The target is a predicted ABC-type ATPase from Bacteroidota, or possibly one domain of it: MKPNLYVIAGPNGAGKSLFSATLVDTDFEVFDGDKYISRLQHQFPEIGSDVLNNRVNEIDFQEAKENAIHAQGNFAFETNFSSENPTFSVRQFKAAGYNVHLVFMGVDTLEECIQRVDIRVRSGGHKVTEGSIEYNFKHGYKNLYAYYAVFDTVTLYENSIAARDAQTVPQKLLFLKKTTVKVYHKELPSWAQKFLQVILPKSKKIS

The starting binder is a nanobody of 113 residues: QVQLQESGGGLVQPGGSLRLSCAASGTFSNFFTMGWYRQAPGKERELVASIILDITTNYAESVEGRFTISRDNVKNTLYLQMNSLKPEDTAMYYCRDAVTKSWGQGTQVTVSS

Backbone model:
């Protein structure tokens, strides 16, 4: 039985933590860099956030991955996917015999993304500058379109603020496995329509 | 909010089979992670099986190879196929939606000769 890696990706405020929280009761080890940084800041309040970020990324995250691979345990981590670095982790886990899955949580516009982060910060969540939000938004989608093929599966979700009956519950939009595409909505947000065009340049086979 | 209703429990002899169903109603289920749990008298509730995104399934060691979790997203129904049932499988079985953290009311499974 092959172990599984989930890469939980998307811009700030898209709902990555909602999905990763559902793995707590499973046999998955979930790496949440923000929680690690918060824990370290509590223990070492005199140490700057840049130093703690570097420690988490270069030591704690690498050790967590190595421990999971050694144990052949199910693993998950969150990323904004604002760089290609997650693909190095994907290749590392694939080389160790893992099935690798991308779960991408999207928000249709940057304005919605900023609003969601504002709500989260007012509710006690971590702060992110608007410059960082914009950078992560642009590059996250760019990297989704560029690197989706390194994953064994890709699942797209959108977390809409406007859906009162859904109450910010993410909506499953699309599932890709190899060349098989399953679409769950007739009207896709623009970023998901673009994804579909990227993977199916000639025609759509399955709706 | 999601409402969950289990069914399919009952009395069965050792070696028998049962199929549990969990119908989800109310708000739209997002189909992230759902699971079956069980609680025997005097014991804590334990995970039996989970399904993630209809891609990944996980099983407790005590049921692996005998139980199969599955989901029908058209019917919004989670299933647990239980084969080769043993007396130690006797418990109240609950389904759970991990996103809303909702539980069903439970369905009793009794394995007795």

Residues are numbered sequentially along each chain, not by an antibody scheme. All structures and binding outcomes here are computed rather than measured.

The site combines the target's helical residues L18, F19, T22, L23 and D25 with strand residues such as Y6, H101, T155, Y157 and K172 and the adjoining loops. It is largely hydrophobic, with charges at D25 and K172. The binder's CDR1 spans helix and strand, its CDR2 lies among the target's aromatic side chains, and its CDR3 reaches target T22 and D25. Every edit is made in the binder, on the current lead, which is at first the starting design.

The first trial is F31Y, at a CDR1 phenylalanine that only grazes target Y157. Predicted binding drops. The variant cannot be placed reliably on the target, so no contacts explain the cost of the added hydroxyl.

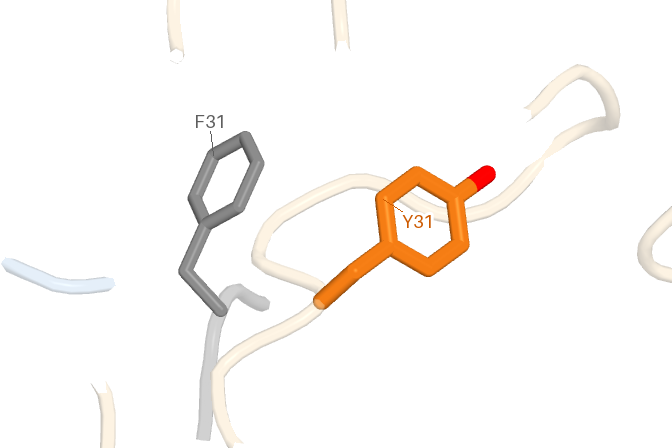
F31Y is shown with the old side chain in gray and the new in orange; target residues, blue in close-ups, are too distant to be drawn here. Here and below, any dashes link polar atoms that lie close in one sampled model; the discussion ignores those that don't recur across predictions.

I52L/L53I exchanges two isomeric side chains in CDR2, where I52 rests on target Y6, F19, L23 and F28, and L53 on target Y6, F19 and Y157. By the model's reckoning, this variant is a weaker binder than the current lead. Its placement is uncertain, but since hydrophobicity hardly changes, side-chain shape probably matters here.

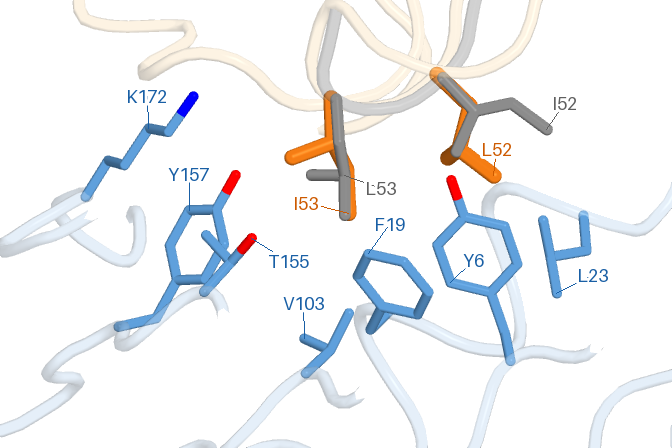
I52L/L53I is shown with target Y6, F19, L23 and Y157.

V99A shortens a CDR3 valine that brushes target L18 and T22. The edit strengthens the modelled association and is carried forward. A99 still brushes target T22, while elsewhere binder F31 settles against target Y157, binder N58 gains a hydrogen bond to target D27, and binder F32 leaves target M105. The smaller side chain may let the loops seat a little differently.

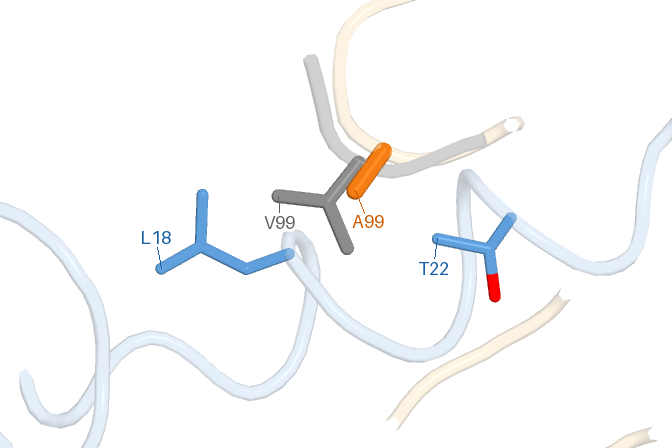
V99A is shown with target L18 and T22.

L53I, now alone, alters the leucine lying against target Y6, F19 and Y157. Its predicted effect is favorable, and it joins the current lead. I53 contacts target F19 and T155, and binder D54 regains a salt bridge to target K172, although binder N58 loses its contacts with target D27 and N74. Branching near the backbone may suit this spot, and the result points to I52L as the likely liability in the earlier pair.

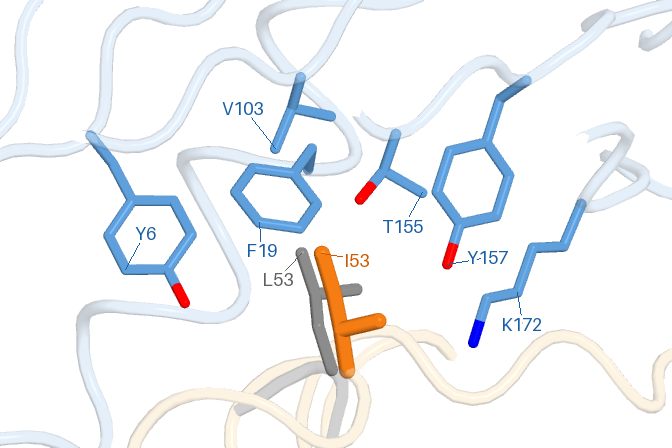
L53I is shown with target Y6, F19, T155, Y157 and K172.

F32T replaces the CDR1 ring nestled among target L18, F19, T22, Y157 and P170. The expected effect on affinity is severely detrimental. No dependable complex emerges, and threonine is presumably too small and polar to fill this hydrophobic space.

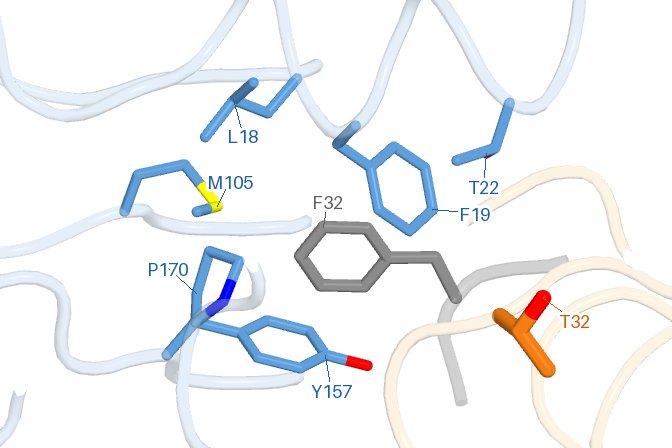
F32T is shown with target L18, F19, T22, Y157 and P170.

F31Y is tried again on the updated binder, where F31 makes only glancing contact with target Y157. The edit yields a predicted binder roughly equivalent to the current lead, and it is not kept. Y31 lies against target Y157 and forms a backbone hydrogen bond with it, and the binder's framework Y37 bonds to target D25. Added contacts thus need not bring a gain, and the same edit can fare differently on different backgrounds.

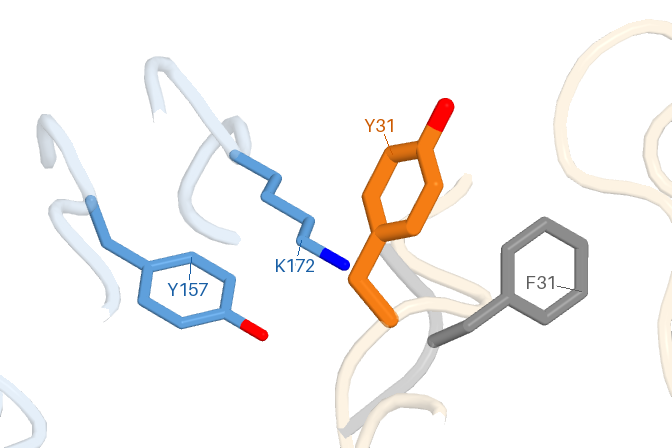
F31Y is shown with target Y157 and K172.

T33L/N58H changes a CDR1 threonine that touches and hydrogen-bonds to target T22, and a CDR2 asparagine that skims target D27. Binding falls in the model. L33 keeps the contact but not the hydrogen bond, and H58 remains peripheral. Binder R96 also loses its salt bridge to target D25, and binder T56 parts from target F28. The lost polar interactions are a plausible cause, though neither edit is isolated.

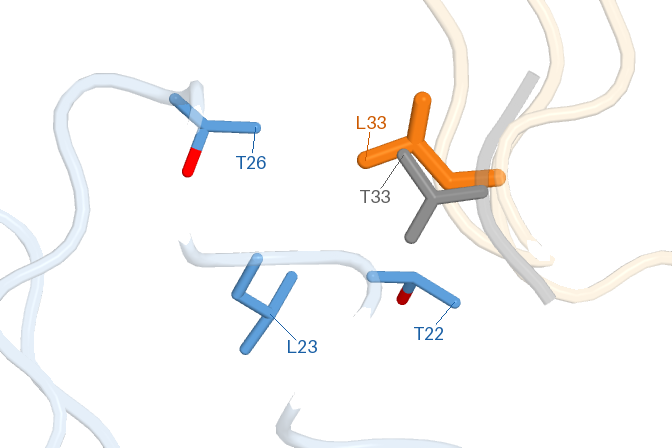
T33L is shown with target T22, L23 and T26.

F28W/F32R alters two CDR1 rings: the binder's F28, which leans on target V169 and P170, and its F32, lodged between the target's helix and Y157. The variant is computed to be a much weaker binder than the current lead. It has no trustworthy placement. Given the F32T result, a charge in place of the F32 ring is the likelier cause, although the tryptophan may contribute.

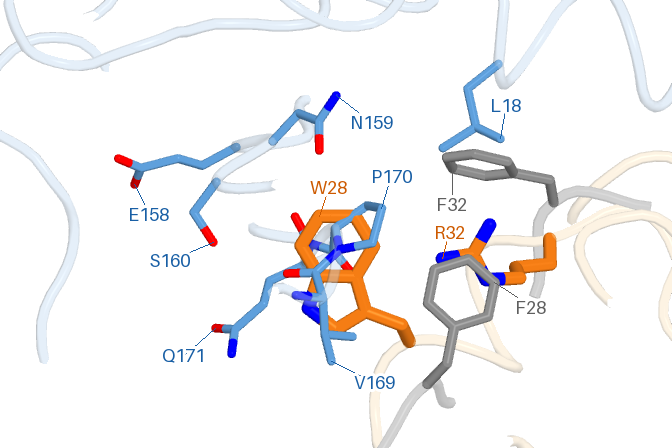
F28W/F32R is laid onto the earlier design's pose, with target L18, V169, P170 and Q171.

I55V/N58L trims a CDR2 isoleucine resting on target H101 and F175 and replaces the asparagine at the edge of target D27. The pair greatly strengthens the predicted association, and both edits are carried forward. V55 keeps the same partners, while L58 lies against target T26 and F28, the latter no longer touched by binder T56. Binder I53 adds contacts with target Y6 and Y157, and binder Y37 bonds to target D25. Leucine plausibly extends the hydrophobic interface, but the gain belongs to the two edits together.

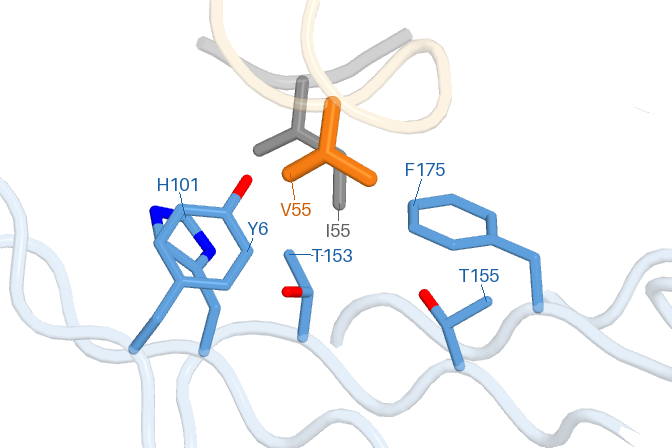
I55V is shown with target H101, T153, T155 and F175.

I53W enlarges the residue that now fits against target Y6, F19, T155 and Y157 and makes a backbone hydrogen bond to target K172. The modelled effect on binding is strongly detrimental. No reliable arrangement is found, probably because the indole is too bulky for this enclosed position.

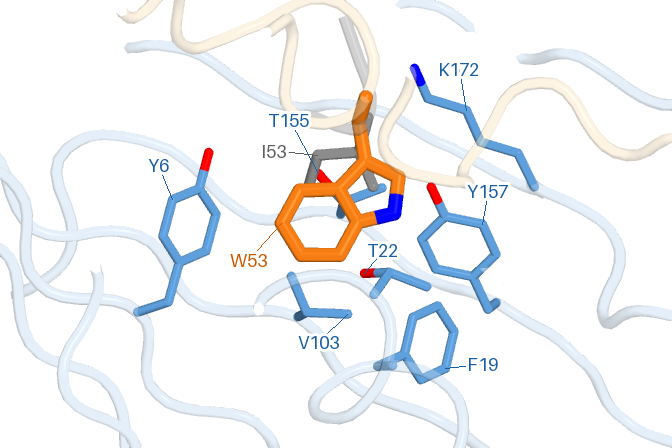
I53W is shown with target Y6, F19, V103, T155 and Y157.

N30S/F32E edits CDR1 at N30, which touches target K172, and at F32, surrounded by target L18, F19, T22, M105, Y157 and P170. Affinity is expected to suffer. S30 bonds to the backbone of target P170 and touches target Q171, while E32 forms a salt bridge with target K172. Binder F31 takes over target L18, F19 and M105, but binder T33 and Y37 lose their hydrogen bonds to the helix. The loop appears to rearrange so that a neighbouring ring covers the hydrophobic patch, which compensates only in part.

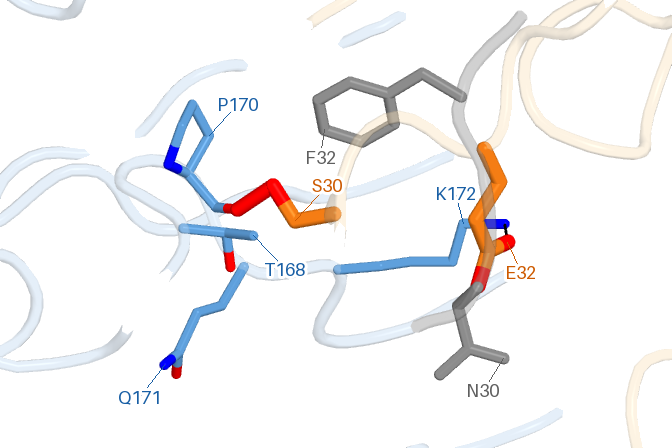
N30S/F32E is shown with the old binder laid onto the new pose, beside target P170, Q171 and K172.

S29E/I53M changes a CDR1 serine that scarcely reaches target Q171, along with the isoleucine set among target Y6, F19, T155 and Y157. The pair makes the nanobody a poorer predicted binder than the current lead. E29 only grazes target Y157 and K172. M53 keeps the isoleucine's packing partners and adds target V103, but the backbone hydrogen bond to target K172 disappears. Flexible methionine may hold the loop less firmly, though the glutamate could share responsibility.

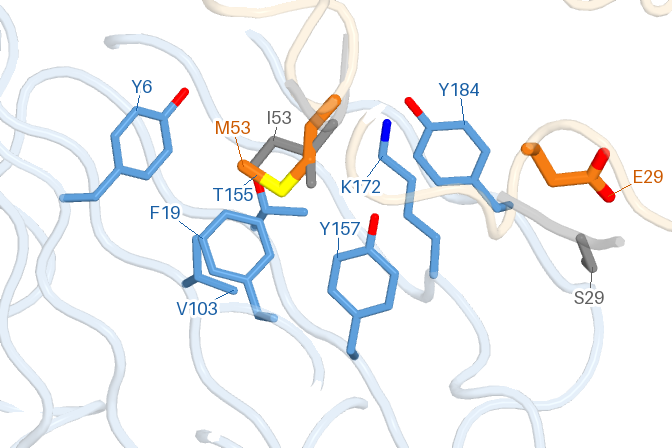
S29E/I53M is shown with target Y6, F19, V103, Y157 and K172.

I53D puts a carboxylate in place of the same isoleucine, beside the target's Y6, F19 and Y157 rings. Computed binding drops sharply. D53 hydrogen-bonds to target T155 and Y157 and forms a salt bridge with target K172, yet it abandons target Y6 and F19. The new bonds probably cannot repay the lost hydrophobic contact and the cost of stripping water from a charge.

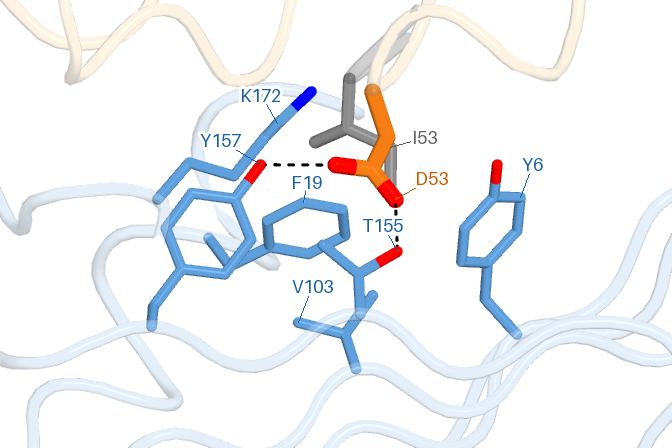
I53D is shown with target Y6, F19, T155, Y157 and K172.

F28E/F31Y changes the binder's F28, which by now has no persistent target contact, and its F31, which brushes target Y157. The model rates this variant a stronger binder than the current lead, and both edits are kept. E28 lightly touches target V169, Y31 has no stable partner, and binder Y37 loses its bond to target D25. These contacts do not explain the gain.

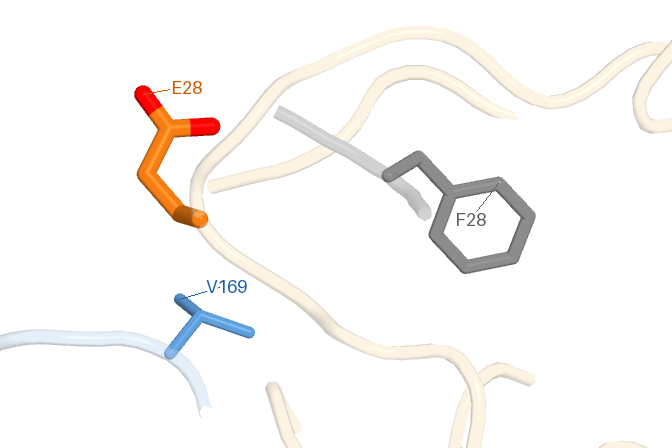
F28E is shown with the old binder laid onto the new pose, beside target V169.

T33K/A99G replaces the threonine hydrogen-bonded to target T22 and the CDR3 alanine that skims the same residue. The pair greatly weakens the predicted association. K33 bonds to the backbone of target T22, touches target T26 and pairs with target D25, while binder R96 loses its own salt bridge to that aspartate. G99 makes no lasting contact. Lysine seems to displace an existing charge partner, and glycine may also loosen CDR3.

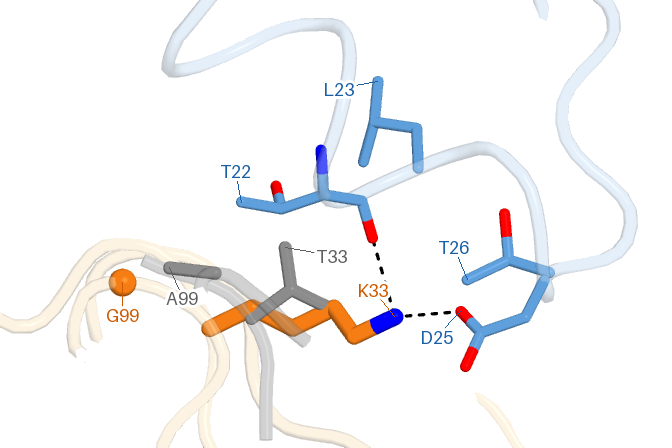
T33K/A99G is shown with target T22, L23, D25 and T26.

The best design overall carries F28E/F31Y/L53I/I55V/N58L/V99A. Its interface is modelled with confidence, and it is predicted to bind far better than the starting nanobody.

Its sequence is: QVQLQESGGGLVQPGGSLRLSCAASGTESNYFTMGWYRQAPGKERELVASIIIDVTTLYAESVEGRFTISRDNVKNTLYLQMNSLKPEDTAMYYCRDAATKSWGQGTQVTVSS

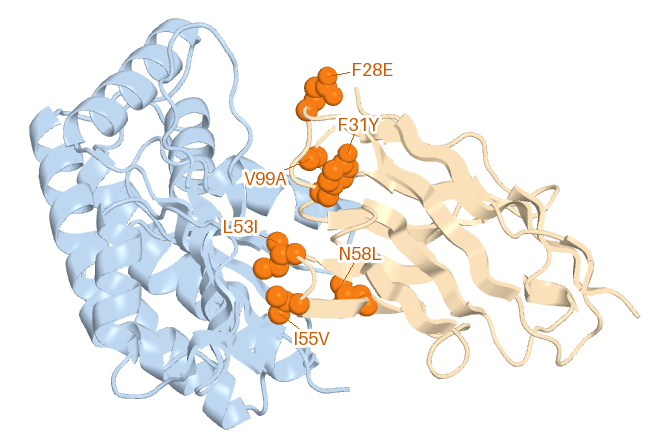
The final complex is shown with the target in pale blue, the binder in pale orange and the side chains that differ from the start as orange spheres.

Against this target, the predictions favor a closely fitted hydrophobic core. Binder position 32 suits a phenylalanine between the target's helix and Y157, and positions 52 and 53 suit isoleucines against target Y6 and F19. Valine at binder position 55 and leucine at 58 are favored as a pair, the first over target H101 and F175 and the second over target T26 and F28. Around this core, the best design retains polar links from binder T33 to target T22, binder T56 to target Y6, binder D54 to target K172 and binder R96 to target D25. At the binder's periphery, the predictions prefer alanine to valine at 99, and glutamate at 28 together with tyrosine at 31. They disfavor removing the ring at 32 or placing bulk or negative charge at 53 and, less certainly, replacing T33, even where the substitute brings a new salt bridge.